The starting design is an 85-residue minibinder that lays two helices against PTS fructose transporter subunit IIA from Coriobacteriia.

Target sequence: MAGFIGVENVMLGRHAASRDEVLRDLADKACELGVTSNSDAVYRSFLQREDMGPTGMMEGFAIPHAKSSAITAATIIVYKNGSKLDWPSFDEQPVDICVALLVPDGEAGTTHIKLLSKTAVLLMDDDFKSLLRDADDAEAIVRAINERLEEV

Starting design: MSEREKEEGVRRIRRKLIRNALIVARMIQQLIEEVIENILKAKGEGGAARRREILDALIEATKEVLEELARETRKLLEELKRILQ

Structure prediction before any mutation:
């Protein structure tokens, strides 16, 4: 796949009950995608990042991220929950949509910085956010993300 | 454009301007947290070069986010000027 995300990276119709359950689901998905063989390490990395400062942004979106030597390739996972979750966010609103960033540790230390900044730019794009919120088509989400990330 | 339509447009633009500024502030906070942790871990032979690389990436990412905020702010303020003409 040329971009950071394929349809297999999009998790729709999820029913997690908590932030930590979402983070576990994301780590397990990373294992299913083949970018890690150690989902527990990825899960711990997500949790460690949340402890540094919550990754909830605004308007129901969060950008959880994991940086781990267990991750073999930079990856984006989109996660849409059916209900809003108590996830500390800048605007104190609950979260139901995540754009998760997974990057290898060590020598790829600048990749996550670039991905994080590009994702923040996407959250200023009202058309992109409406697409993520309203779409139930993984292909549409994939196209929207890859187009905007490739453009940069 | 009616007075009500102008007021609605102004409130929408105000909301977006404030939201975008907050998104950028939150993102820069997260970038700094990531970078500081990586710099504190960059030790030993080659650590200085590694720290320099990390700081350069932070500088570039911060510039990119701030430039995008400036572009979006300009667009919204130009729209506001049109509404209030």
């Amino acid at each position: 796949m040329a971009g950071f995300i394929g349809v297999e990276n999009v998790m729709l119709g999820r029913h997690a009950a908590s932030r930590d359950e979402v983070l576990r689901d994301l780590a397990d998905k990373a294992c299913e995608l083949g970018v890690t063989s150690n989902s527990d390490a990825v899960y711990r990395s997500f949790l460690q990042r949340e402890d540094m400062g919550p990754t909830g942004m605004m308007e129901g979106f969060a950008i959880p991220h994991a940086k781990s030597s267990a991750i073999t390739a930079a990856t984006i996972i989109v996660y849409k929950n059916g209900s809003k979750l108590d996830w500390p966010s800048f605007d104190e609103q609950p979260v139901d949509i995540c754009v998760a960033l997974l990057v290898p540790d060590g020598e790829a230390g600048t990749t996550h910085i670039k991905l994080l900044s590009k994702t923040a730019v996407l959250l200023m794009d009202d058309d992109f956010k409406s697409l993520l919120r309203d779409a139930d088509d993984a292909e549409a989400i994939v196209r929207a993300i890859n187009e905007r990330l490739e453009e940069v | 454009m009616s007075e009500r339509e102008k007021e609605e447009g102004v409130r929408r633009i105000r909301r977006k301007l404030i939201r975008n500024a907050l998104i950028v502030a939150r993102m820069i906070q997260q970038l700094i947290e990531e970078v500081i942790e990586n710099i504190l871990k960059a030790k030993g032979e080659g650590g200085a070069a590694r720290r320099r690389e990390i700081l350069d990436a932070l500088i570039e990412a911060t510039k990119e986010v701030l430039e995008e905020l400036a572009r979006e702010t300009r667009k919204l303020l130009e729209e506001l000027k049109r509404i209030l003409q």

Binder helix 1 runs along nonpolar target residues, including M57, M58, I113, L116 and M124, with salt bridges toward either end. Helix 2 rests against the target's T110, S117, V121 and M124. All structures and outcomes here are computed predictions, not laboratory measurements. Each step mutates the parent, the best design so far, and is compared with it.

The first step, V to I at position 35, is predicted to leave binding about the same. The extra carbon turns a glancing contact with target I113 into packing, to no evident benefit, so the parent keeps V35.

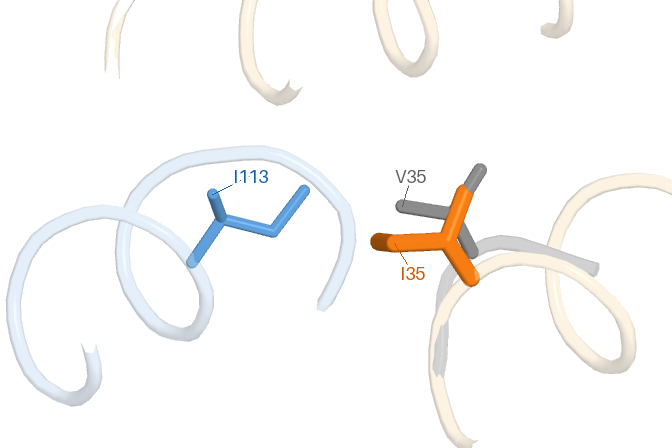
V to I at position 35 beside target I113, with the old side chain gray, the new one orange and target residues blue. Dashes in these pictures mark polar contacts in a single prediction; the discussion ignores those that don't recur across predictions.

Changing A to T at position 57 and E to Q at position 72 is predicted to strengthen binding. On helix 2, threonine keeps alanine's contact with target T110 and also reaches I113 and K114. Glutamine grazes target M124, where glutamate had no steady partner. The wider packing may explain the gain, but neither mutation is tested alone. Both carry forward.

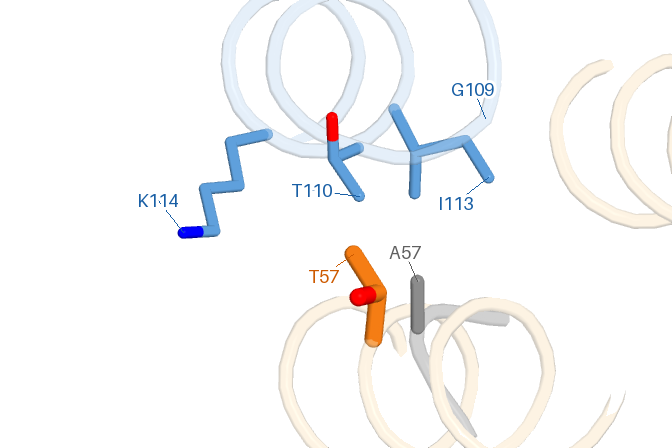
A to T at position 57, with target T110, I113 and K114.

Next come L to R at position 31 and E to S at position 68, which are predicted to weaken binding greatly. Leucine packed against target I113 and L116, and glutamate against V121 and M124, but the variant cannot be placed reliably on the target. Forcing a charge into a nonpolar patch is one plausible cause. The parent stands.

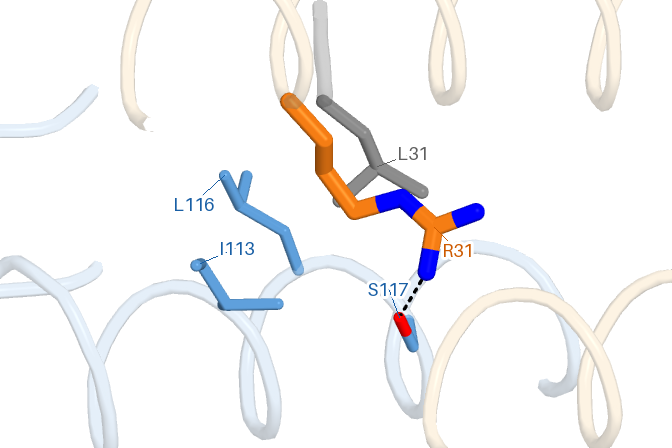
L to R at position 31, with target I113, L116 and S117.

With E to P at position 37 and A to I at position 61, binding is predicted to weaken. Isoleucine gains packing against target I113 and K114, while proline gives up glutamate's contact with target M52 and its salt bridge to K67. Proline also lacks the backbone hydrogen a helix uses and may disturb helix 1. Neither is kept.

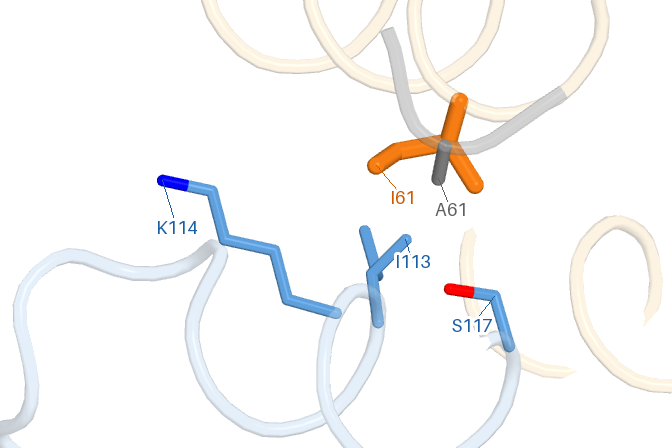
A to I at position 61, with target I113, K114 and S117.

The pair I to V at position 23 and E to Q at position 53 is predicted to weaken binding and is dropped. Glutamine still meets target T110, but the shorter valine holds only target M58, losing L123 and M124. A salt bridge from binder E33 to target R49 also disappears. Position 23 may need isoleucine's reach.

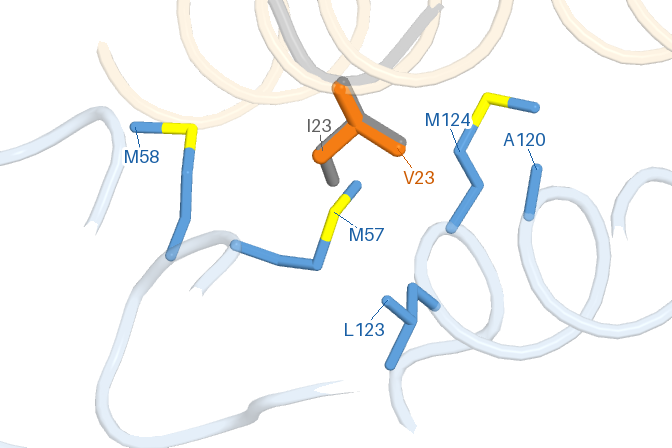
I to V at position 23, with target M58, L123 and M124.

Mutating R to I at position 26 and E to G at position 68 is predicted to strengthen binding greatly. Isoleucine loses arginine's hydrogen bond to the backbone of target P54 but keeps the packing against M57 and F90, which suit a nonpolar partner. Glycine only brushes target V121 and M124, perhaps letting helix 2 settle more comfortably. The pair enters the parent together.

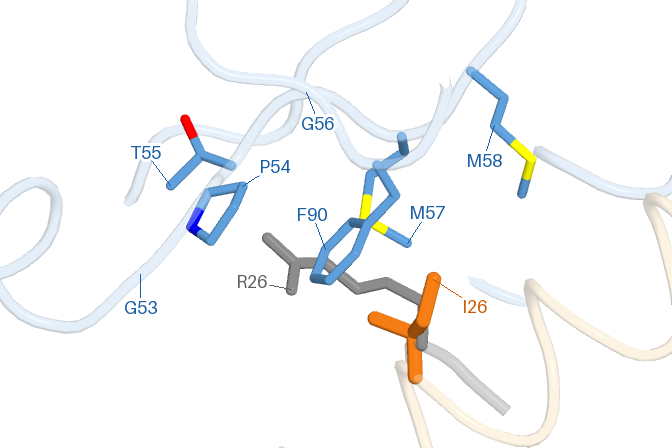
R to I at position 26, with target P54, M57 and F90.

For V to R at position 65 with R to K at position 71, the prediction is much weaker binding. Arginine adds hydrogen bonds to target S117, where valine simply packed, while binder E64 loses its own bond to that serine. Position 71 loses a faint contact with target V121. Crowding around the serine may outweigh the new bonds, and the parent is unchanged.

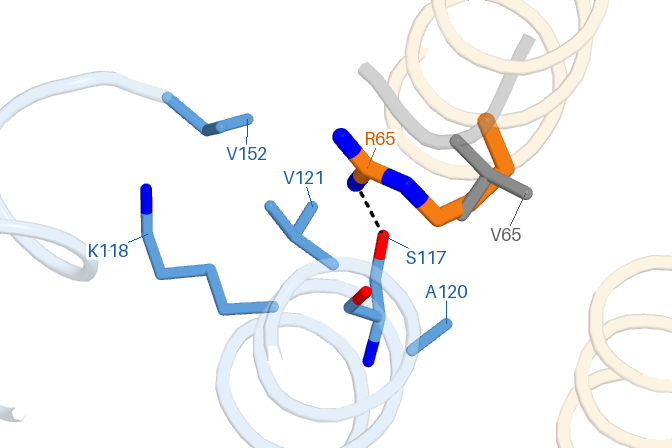
V to R at position 65, with target S117, K118 and V121.

On its own, G to L at position 68 is predicted to weaken binding sharply. Leucine packs against target A120, V121 and M124, but binder I23, M27 and E64 lose contacts with target A120, M57 and S117, respectively. Bulk here seems to shift the rest of the interface, so glycine stays.

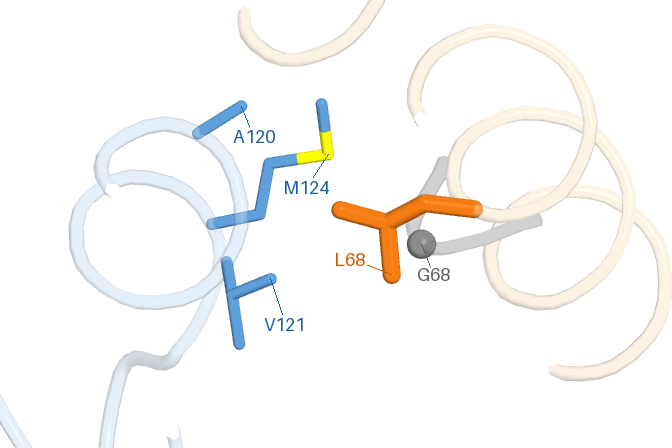
G to L at position 68, with target A120, V121 and M124.

The next step combines I to R at position 26 with R to K at position 50, and is predicted to weaken binding greatly. Arginine regains the backbone bond to target P54 but brings its positive charge near target R49. Position 50 only skims the target with either residue. This suggests that arginine suits position 26 poorly, though the pairing leaves doubt. Both mutations are discarded.

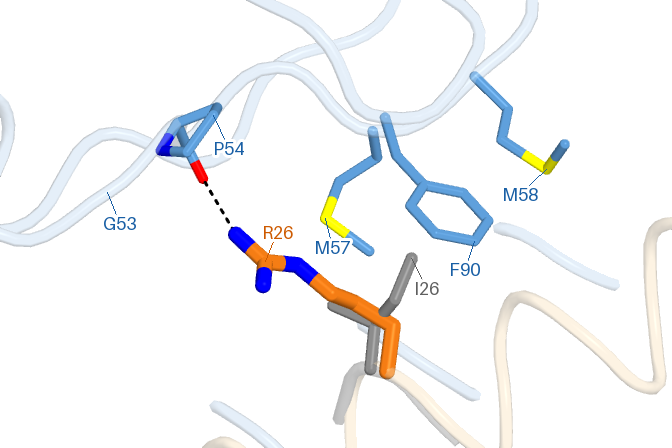
I to R at position 26, with target P54, M57 and F90.

A single mutation, I to L at position 26, is predicted to weaken binding. Both isomers pack against target M57 and F90, so the contacts do not explain the difference. Side-chain shape may matter, and isoleucine remains.

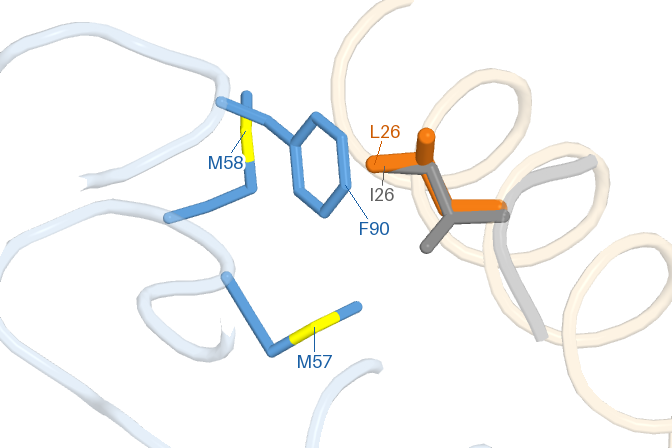
I to L at position 26, with target M57, M58 and F90.

Changing N to Y at position 20 is predicted to weaken binding. Tyrosine keeps the contact with target M124 and hydrogen-bonds to D126. However, binder R19 loses its salt bridge to that aspartate, and binder K16 no longer packs against it. The trade appears unfavorable, and asparagine is retained.

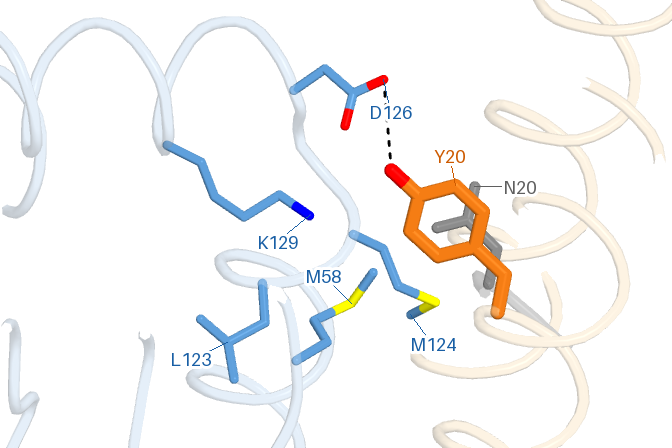
N to Y at position 20, with target M124, D126 and K129.

After E to Q at position 64, predicted binding is essentially unchanged, and the parent stays. A hydrogen bond to target S117 and a salt bridge to K118 give way to light contacts. Those polar interactions may be worth little once the cost of displacing water is paid.

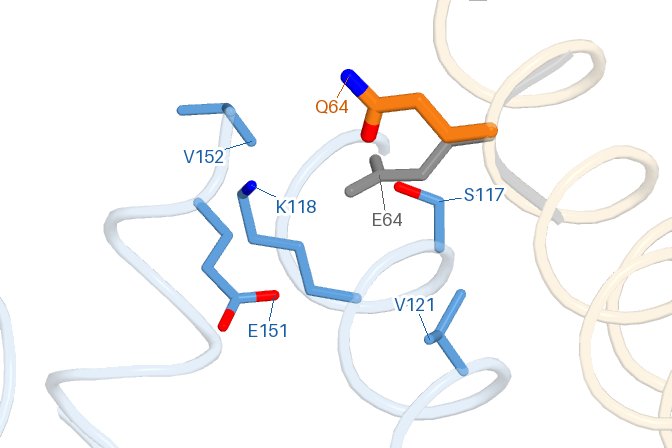
E to Q at position 64, with target S117, K118 and V121.

Together, I to K at position 26 and Q to T at position 30 make little predicted difference and are not adopted. Lysine still packs against target M57 and F90, presumably through its carbon chain, while threonine firms up a contact with target L116. Either position 26 tolerates this positive charge, or threonine offsets its cost.

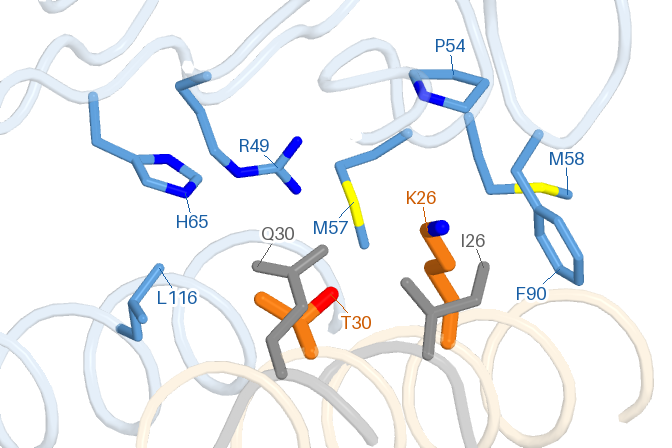
I to K at position 26 and Q to T at position 30, with target M57, F90 and L116.

The mutation L to M at position 31 is predicted to strengthen binding. Methionine preserves the packing against target I113 and L116 and extends it to S117. Its longer, flexible side chain probably follows this helical surface more closely, and it joins the parent.

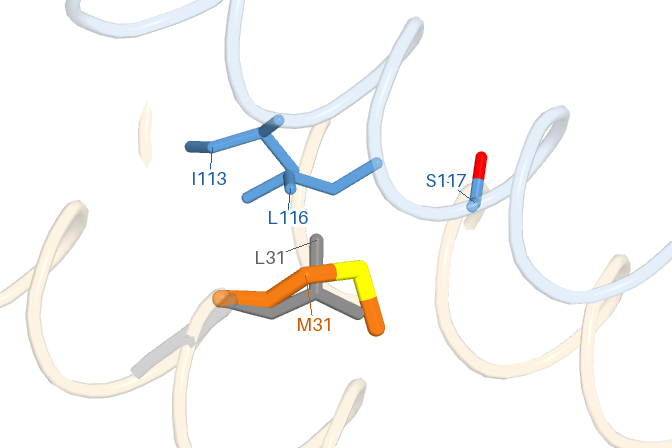
L to M at position 31, with target I113, L116 and S117.

Pairing V to M at position 35 with T to M at position 57 leaves predicted binding about level. The first loosens contact with target I113, and the second meets target T110, I113 and K114, as threonine did. New contacts elsewhere with the target loop around A108 bring no clear advantage, and neither mutation is kept.

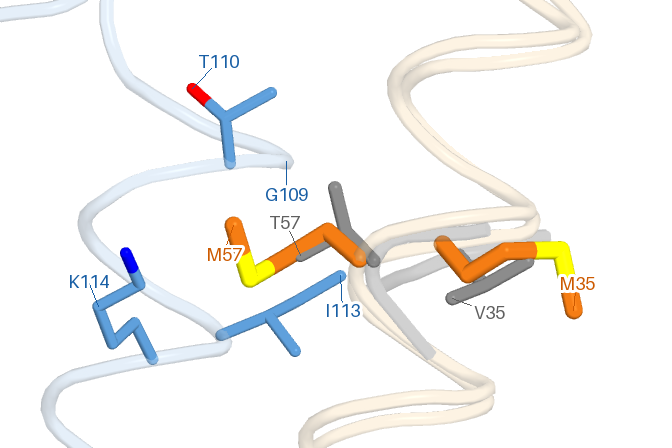
V to M at position 35 and T to M at position 57, with target T110, I113 and K114.

With M to F at position 27 and E to L at position 64, binding is predicted to strengthen. The aromatic ring keeps target M57, L116, T119 and A120, and exchanges I63 for L123. Leucine replaces glutamate's polar bonds with packing against target S117, K118 and V121. A better nonpolar fit at either site could be responsible, and both carry forward.

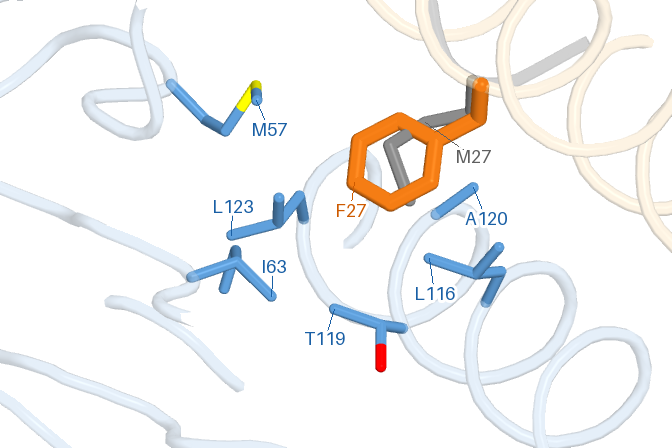
M to F at position 27, with target M57, I63, L116, T119, A120 and L123.

This variant is the best overall and is predicted to bind much more strongly than the start. It differs by carrying I26, F27, M31, T57, L64, G68 and Q72.

Final design: MSEREKEEGVRRIRRKLIRNALIVAIFIQQMIEEVIENILKAKGEGGAARRREILDTLIEATKLVLEGLARQTRKLLEELKRILQ

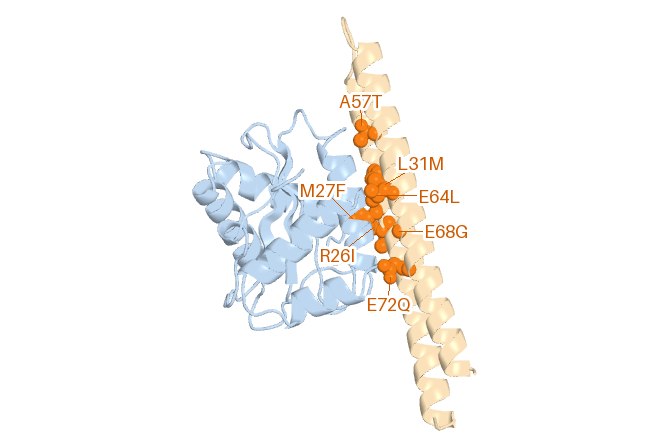
The final complex, with the target pale blue, the binder pale orange and side chains that differ from the start as orange spheres.

Against this target, the predictions favor a nonpolar face on binder helix 1. It offers I23 to span target M58, L123 and M124, I26 to meet target M57 and F90, F27 to cover the patch around target L116 and A120, and a flexible M31 to reach from target I113 to S117. Charged residues flank this face, with binder K16 and R19 pairing with target D126, and binder E34 with target K67. On helix 2, the favored combination is modest packing from T57, L64 and V65, minimal bulk at position 68, and Q72 against target M124.

Single mutations support the choices at binder positions 26, 31 and 68 most directly, and they disfavor leucine at 26 or 68 and tyrosine at 20. Paired mutations warn, less certainly, against arginine at 26, 31 or 65, a shorter side chain at 23 and proline at 37. Added contacts are often a poor bargain in these predictions when they cost neighboring residues their own.